Tuning a nanobody against a DUF4198 protein

The target is a DUF4198 domain-containing protein from Rhodobacterales, possibly a single domain of it: MRALAPLTLVLSLTSQAQAHEFWISPQTYQVAPGGEIIAELRVGEKLKGAGFPYIPTRTARFEILQGDTRLDPQARIGDRPALQRVVETPGLAIVVHETADTFLKYPSWEKFEAFTSQKDFAWAQDMHRDRGLPEHGFSEVYRRYGKALVAVGDGAGADRPIGLDTEIVALANPYTDDLSGGLPVRVLHFGAPRSDVQVTLFARGADGTVSTSLHRTDGAGVAVLPMMAGTEYLVDSVILEPLEPAAEGDPVWYTLWASLTFRTPNE

The starting nanobody, numbered sequentially along its chain, is: DVQLQESGGGLVQAGGSLRLSCAASGSISDFRSVGWWRQAPGKEREFVARILSTGSTVLADSVKGRFTISIDSAENTLALQMNRLKPEDTAVYYCFARDGRSYWGQGTQVTVSS

Modelled complex:
């Protein structure tokens, strides 16, 4: 009787039709050299979500980057938090997690309509009908690309493109640079900038209150995000691509989800 | 490292056709996706098409209906059939492959004269 409840909770998160934000959630964003980077992998909405264990078969890439150095997370199947790794070298650490493809089936048009409206893909609703596709029971495949910036010691260094299919690149260091003009970020698709696309900024202040704001990239793929001190941020950007299926029943949409997390220092 | 080599570029009249090929040093079927990007002078690299390991394809809106992407597993090659070419298709075309890292070819020039 007792043993079934926890397993049911974990399985229900993996079966949700709506795509939710995915992010790397460090316990602290500034650590001393020789300290640990400790982070959960979270799925949820507005910076609130369940932590997932490390599952190798659902993980395509998992690493810590500092400059040209790669550190292996040394995660074991079922680890929760998924990342707990001693980092000796000071500087800006980029925590990277790319999921495997995940498949989902839309039970209704209303679910697809809600998702596409929320993520600035209303055009997909007309395209779906123009493609002659059914309005329910069709499939999507999605993939998630998380990055988190963690300052080790002085936190010196820079974010950079790291070869993810989609990613958000901070164009200034949130730990060391002047953010009074905002934080510029670039959104990439296979290394190319994405112009005129929605970027969602979630901010959690010291009181735990989460706010949401919408931004758009310019012609160079850049959005300048407003920043406050002592605030945890999740930057989110989604790509929706029509798939031409190889066989009946194959997914007809592909979504790529980029996230970037960091926390600005206190004043 | 995986090596990718494009071939089949050249000069063609508007409305004409070209077929690009990409040979890989590793098995193409082992990649999660393989595809084509292009770069015109003074412009950013632009997505053209890719094919997933499932056989499903993604094409850019600008080439939909004119370009076809395919894999020949027996020859271990990726192909891009380009029909009804326009001057705006003029670019260096790059083969790419992805299996956790991205690999890029050296590029082949396609020039479409009006």
């Amino acid at each position: 009787m007792r043993a079934l409840a926890p397993l049911t909770l974990v399985l229900s998160l993996t079966s949700q039709a709506q795509a939710h934000e995915f992010w790397i959630s460090p316990q602290t964003y500034q650590v001393a050299p020789g300290g640990e980077i400790i982070a959960e992998l979270r799925v949820g909405e507005k910076l609130k979500g369940a932590g997932f264990p490390y599952i190798p078969t659902r993980t395509a890439r998992f690493e810590i980057l500092q400059g040209d150095t790669r550190l292996d997370p040394q995660a074991r199947i079922g680890d929760r938090p998924a990342l707990q790794r001693v980092v000796e070298t000071p500087g800006l650490a980029i925590v990277v997690h790319e999921t495997a493809d995940t498949f989902l089936k839309y039970p209704s048009w209303e679910k697809f309509e809600a998702f596409t409206s929320q993520k600035d893909f209303a055009w997909a609703q007309d395209m779906h009908r123009d493609r002659g596709l059914p309005e329910h029971g069709f499939s999507e495949v999605y993939r998630r690309y998380g990055k988190a910036l963690v300052a080790v010691g002085d936190g010196a260094g820079a974010d950079r493109p790291i070869g993810l299919d989609t990613e958000i690149v901070a164009l200034a260091n949130p730990y060391t640079d002047d953010l009074s003009g905002g934080l510029p970020v670039r959104v990439l698709h296979f290394g190319a900038p994405r112009s005129d696309v929605q970027v969602t900024l979630f901010a959690r202040g010291a009181d735990g209150t989460v706010s949401t704001s919408l931004h758009r990239t310019d012609g160079a793929g850049v959005a300048v995000l407003p920043m406050m001190a002592g605030t945890e941020y999740l930057v989110d950007s989604v790509i929706l691509e029509p798939l031409e299926p190889a066989a009946e029943g194959d997914p007809v949409w592909y979504t790529l989800w980029a996230s970037l997390t960091f926390r600005t220092p206190n004043e | 490292d995986v090596q990718l080599q494009e071939s089949g570029g050249g000069l063609v009249q508007a409305g004409g056709s070209l077929r690009l090929s990409c040979a890989a040093s590793g098995s193409i079927s082992d990649f999660r996706s393989v595809g084509w990007w292009r770069q015109a002078p003074g412009k950013e690299r632009e997505f053209v098409a890719r094919i997933l390991s499932t056989g499903s394809t993604v094409l850019a809106d600008s080439v939909k209906g004119r370009f076809t992407i395919s894999i020949d597993s027996a020859e271990n090659t990726l192909a891009l059939q380009m029909n009804r070419l326009k001057p705006e298709d003029t670019a260096v075309y790059y083969c790419f492959a992805r299996d956790g890292r991205s690999y890029w070819g050296q590029g082949t020039q396609v020039t479409v004269s009006s």

All structures and effects on binding here are a computer's best guesses, and none has been measured.

1. How is binding affected by R50G and G55N? It is predicted to suffer badly compared with the starting design, our first reference. In CDR2, the binder's R50 lies against the target's F190 and forms a salt bridge with its E241, while the binder's G55 only grazes target A246. The mutant cannot be placed on the target reliably. Glycine offers neither arginine's charge nor its long stalk, so R50G is the natural suspect, though this pair cannot establish that.

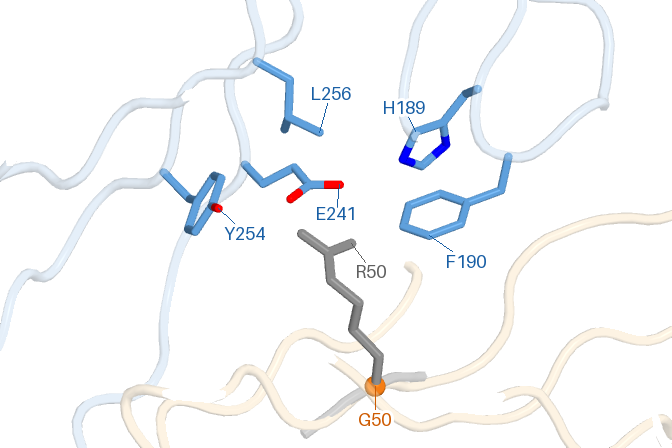
R50G near target F190 and E241, with the mutant laid onto the earlier pose; in the close-ups, old side chains are gray, new ones orange and target residues blue. In every panel, a dashed line is a polar contact in that particular model; some don't hold up in repeat predictions, and the text doesn't count them.

2. Suppose someone claims that the V58A, R98K mutant binds better than the reference. Do you agree? The prediction disagrees: it binds worse. The binder's V58, in CDR2, rests on target E241, whereas alanine just brushes target A192 in an altered pose. In CDR3, the binder's R98 forms salt bridges with the target's E98 and D165 and a hydrogen bond to its G163 backbone. Lysine keeps the salt bridges and meets target F190, but loses the hydrogen bond and the contact with target L164. Either mutation could be responsible.

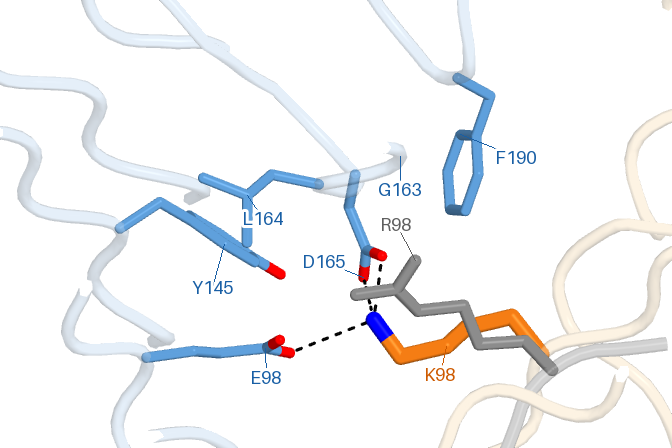
R98K with target E98, G163, D165 and F190.

3. Is this binder improved by T54I and R98Y? It appears not; predicted binding worsens. In CDR2, I54 reaches the target's F103, V141 and P251, where threonine only skimmed A246. The binder's Y98 hydrogen-bonds to target E98, but a neutral ring cannot replace arginine's salt bridges. Elsewhere, binder R32 loses its salt bridge to target D165 and binder W37 leaves target A192. Binder K64 gains a salt bridge to target E244, and binder G100 a backbone hydrogen bond to target R61. Losing a positive charge beside an acidic patch plausibly outweighs the gains.

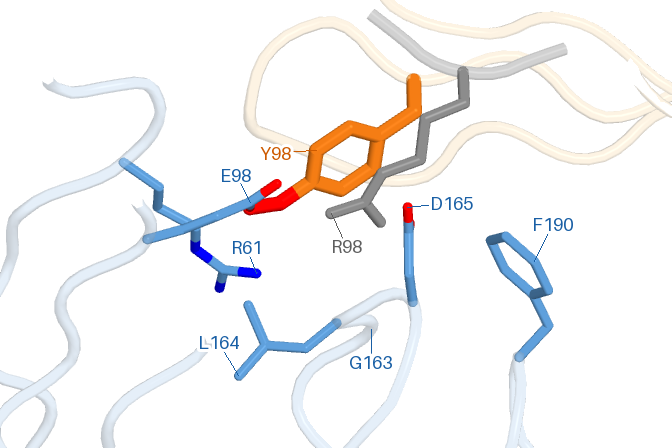
R98Y with target R61, E98 and D165.

4. Is R98K alone an improvement over the reference? Yes, it is predicted to be, and this mutant becomes the reference. Lysine retains the salt bridge to target D165 and the hydrogen bond to the target's G163 backbone, while giving up target E98 and L164. The contacts do not explain the gain, although the slimmer charged tip may fit more easily. The result also points to V58A as the likely problem in mutant 2.

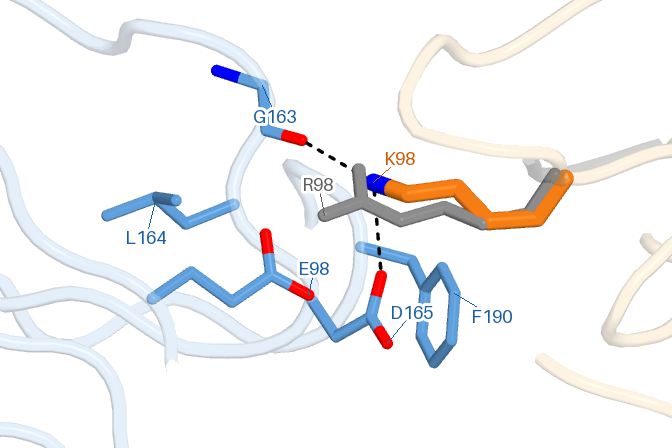
R98K with target E98, G163, L164 and D165.

5. What do L52S and V58L do to binding? They are predicted to weaken it greatly. The binder's L52, in CDR2, sits against the target's L243 and Y254, and the small, polar serine finds no lasting contact. The pose changes, with L58 lying on target H189 and F190 instead of E241. Removing a greasy side chain from a greasy surface is a plausible cause, but the new shape at position 58 may contribute too.

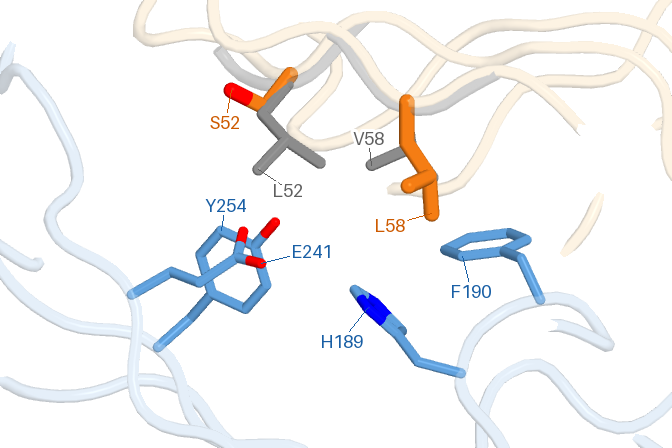
V58L and L52S near target H189, F190, E241 and Y254, with the old binder laid onto the new pose.

6. Would you agree that the T57K mutant binds better than the reference? The prediction says it does, so K57 is carried forward. This CDR2 residue makes a backbone-to-backbone hydrogen bond with target E244 both before and after the mutation. No new contact accounts for the gain. One possibility is that a positive charge suits the target's acidic stretch around E241, E244 and D250 even without a direct salt bridge.

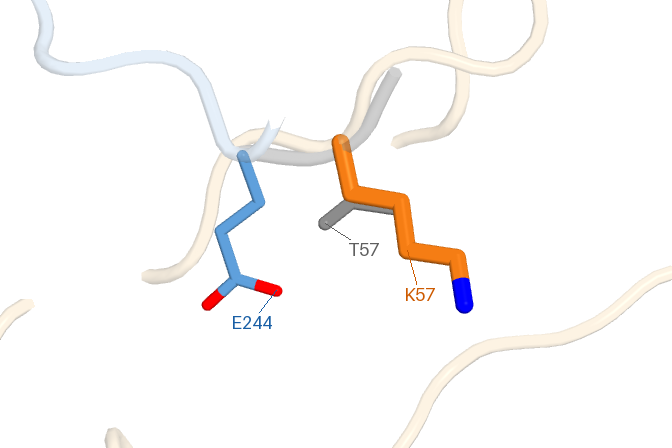
T57K beside target E244.

7. Does S102I improve the binder? It appears not; predicted binding hardly changes, and the reference stays. Serine, in CDR3, only grazes target G163, while isoleucine leans on target F190. The binder's K98 also meets F190, and its framework W37 picks up target H189 and A192, but its L52 slips off target L243. A hydrophobic side chain suits the aromatic ring, yet the gains and the loss may cancel.

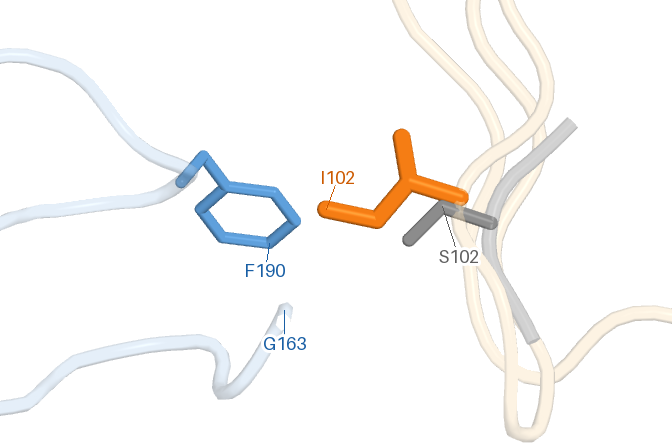
S102I with target G163 and F190.

8. Is the S56K, S102R mutant an improvement over the reference? No, it is predicted to be a large step backward, with no dependable binding arrangement. In the reference, the binder's S56 in CDR2 lies on target L243, and its S102 is close to target G163. Long, charged side chains may be hard to accommodate next to the hydrophobic L243 and F190, though we cannot tell which mutation matters more. Adding positive charge is evidently no general recipe.

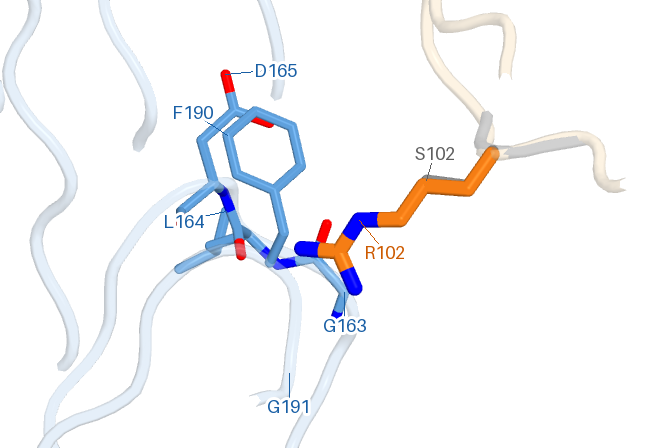
S102R near target G163, D165 and F190, with the mutant laid onto the earlier pose.

9. How does binding respond to V58I and G100K? Favorably, by prediction, and both enter the reference. I58 keeps valine's contact with target E241 and extends to target L243, which the binder's L52 now leaves. Isoleucine preserves valine's branching near the backbone and adds a carbon, which may fill this spot better. Position 100, in CDR3, has no persistent target contact as glycine or lysine here. The visible change is at 58, but neither mutation is tested alone.

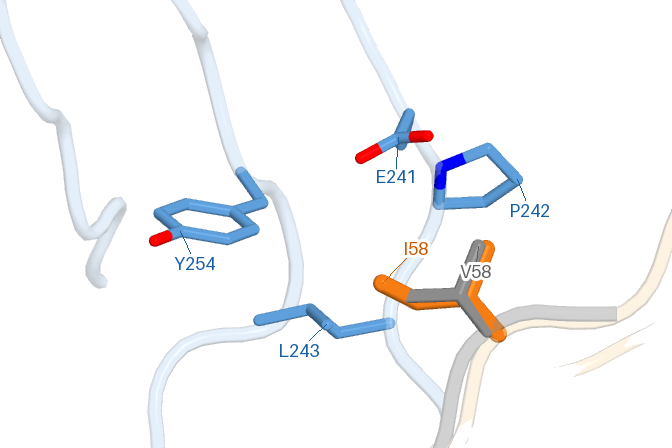
V58I with target E241, L243 and Y254.

10. Take the claim that the I58M, K98P mutant is a better binder than the reference. Does it hold? No, binding is predicted to be much worse. M58 touches target E241 and L243, just as isoleucine does. P98, however, loses lysine's salt bridge to target D165 and its hydrogen bond to target G163, keeping only a faint touch on D165. Binder L52 regains target L243, while framework F47 leaves target H189. Proline seems the likelier cause, since it removes the charge and constrains the CDR3 backbone.

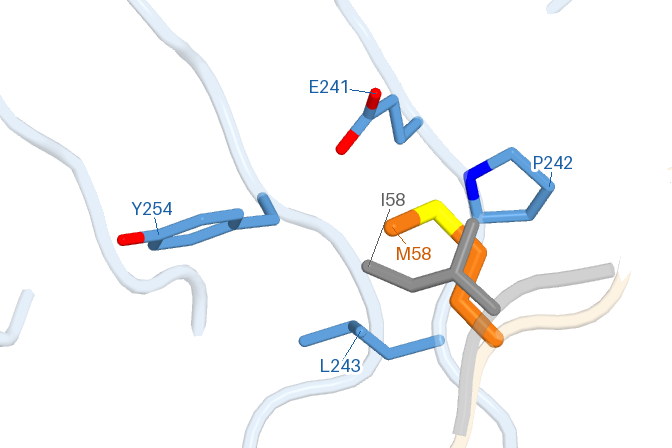
I58M with target E241, L243 and Y254.

11. Is the binder improved by R50N? It appears not; predicted binding falls sharply, and the mutant has no trustworthy placement on the target. Asparagine is polar, but it is neutral and probably too short to pair with target E241 while covering target F190. This single mutation shows how much the modelled complex depends on the binder's R50, and it strengthens our suspicion about mutant 1.

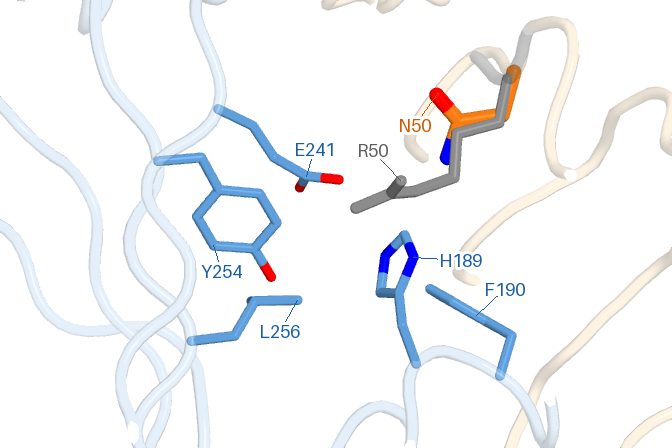
R50N near target F190 and E241, with the mutant laid onto the earlier pose.

12. Does the R101Y, S102I mutant improve on the reference? Yes, it is a predicted improvement and becomes the new reference. In CDR3, R101 has no stable partner, whereas tyrosine lies against target R61 and hydrogen-bonds to target E63. Its ring and hydroxyl suit that pair of strand residues. I102 settles on target G163 and F190. Binder R32 gains a hydrogen bond to target Y254, and binder W37 reaches target A192. Binder K98 trades its G163 hydrogen bond for a salt bridge to target E98, and binder F47 leaves target H189. Since S102I alone made little difference, tyrosine may supply the gain, but that comparison used an earlier reference and the two could cooperate.

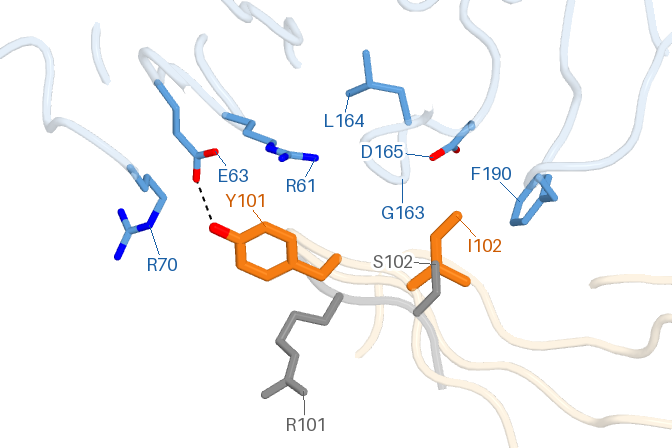
R101Y and S102I with target R61, E63, G163 and F190.

13. How is binding affected by L59I? Hardly at all, according to the prediction, so the reference is unchanged. At the end of CDR2, isoleucine rests on target E244, which leucine only brushes. Meanwhile, the binder's R32 switches its salt bridge from target D165 to target D101. Exchanging one acidic partner for another and pressing a hydrocarbon against a glutamate may simply offer little.

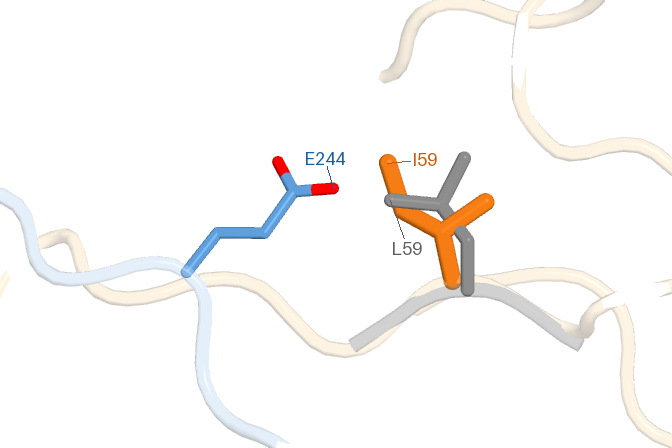
L59I beside target E244.

14. Would you accept that the L52M, G55N mutant binds better than the reference? The prediction has them about equal, and neither mutation is kept. M52 lies on target Y254 as leucine does, suggesting that another sizeable hydrophobic side chain can do this job. N55, like glycine, only skims target A246. Its apparent harmlessness here again points to R50G as the trouble in mutant 1.

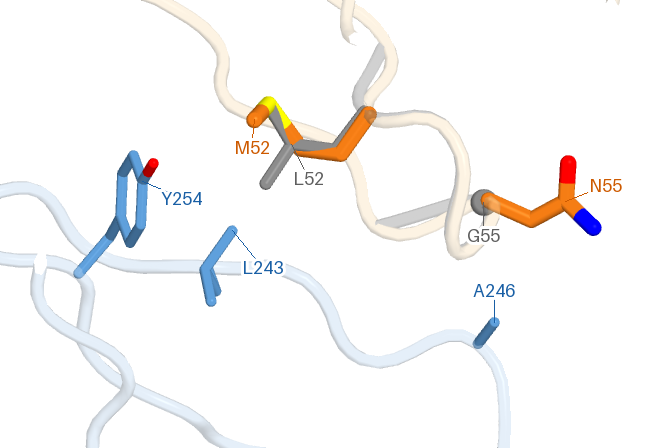
L52M and G55N with target L243, A246 and Y254.

15. Do G55F and S56Y improve this binder? It appears not; binding is predicted to weaken. F55 finds no lasting partner. Y56 presses on target L243, D250 and P251, where serine lightly touches the loop from L243 to A246, along with D250. Binder I58 also gains target Y254, and binder K98 sits closer against target D165. These added contacts do not explain the decline. Perhaps bulky rings strain the CDR2 turn or leave a greasy surface exposed.

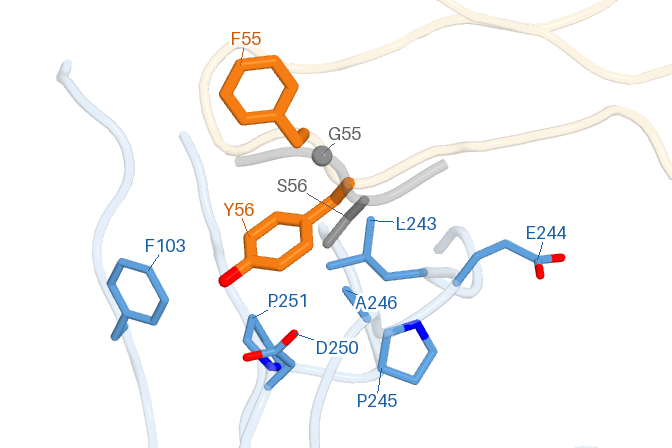
S56Y and G55F with target L243, A246, D250 and P251.

16. Is the I102L mutant an improvement over the reference? No, it is predicted to be on par, and isoleucine stays. Leucine covers the same target residues, G163 and F190. This CDR3 position seems indifferent to where a hydrophobic side chain of this size branches.

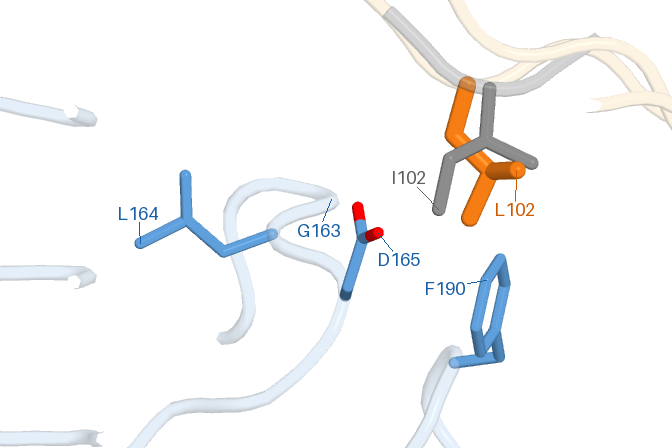
I102L with target G163 and F190.

The best design overall is mutant 12, which carries T57K, V58I, R98K, G100K, R101Y and S102I. It is predicted to bind far better than the starting nanobody, with a confidently modelled interface.

Its sequence is: DVQLQESGGGLVQAGGSLRLSCAASGSISDFRSVGWWRQAPGKEREFVARILSTGSKILADSVKGRFTISIDSAENTLALQMNRLKPEDTAVYYCFAKDKYIYWGQGTQVTVSS

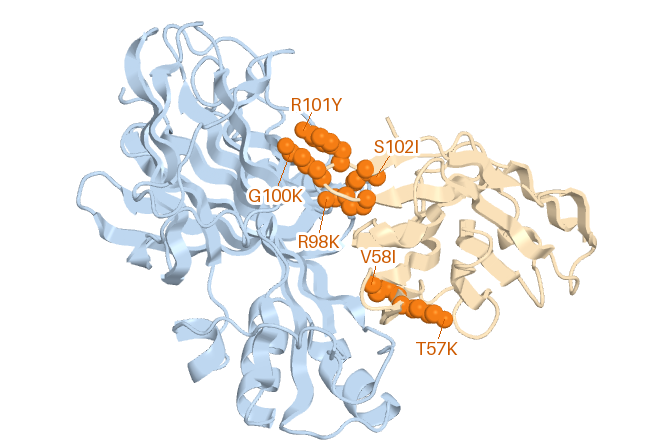
The whole final complex, with the target pale blue, the binder pale orange and the side chains that differ from the start as orange spheres.

So what does this target want from a binder? The predictions favor hydrophobic cover for its F190, supplied by the binder's W37, F96, I102 and W104, with charged partners around it. The clearest requirement is a long, positive side chain at binder position 50, where arginine spans target F190 and E241. Position 98 also favors a positive charge, preferably lysine, facing target E98 and D165, and R32 in CDR1 pairs with D165 too.

In the binder's CDR2, the predictions favor leucine or methionine at 52 against target Y254, isoleucine or valine at 58 against target E241, and lysine at 57, whose backbone bonds to target E244. In CDR3, they favor tyrosine at 101 against target R61 and E63, with isoleucine or leucine at 102. In the final model, binder K100 also rests on R61 and forms a salt bridge with E63.

Above all, the predictions argue against replacing the binder's R50 with a short, neutral residue. On the weaker evidence of paired mutations, they also discourage removing the charge at 98, shrinking 52 or 58, placing aromatic rings at both 55 and 56, and adding long, positive side chains at both 56 and 102.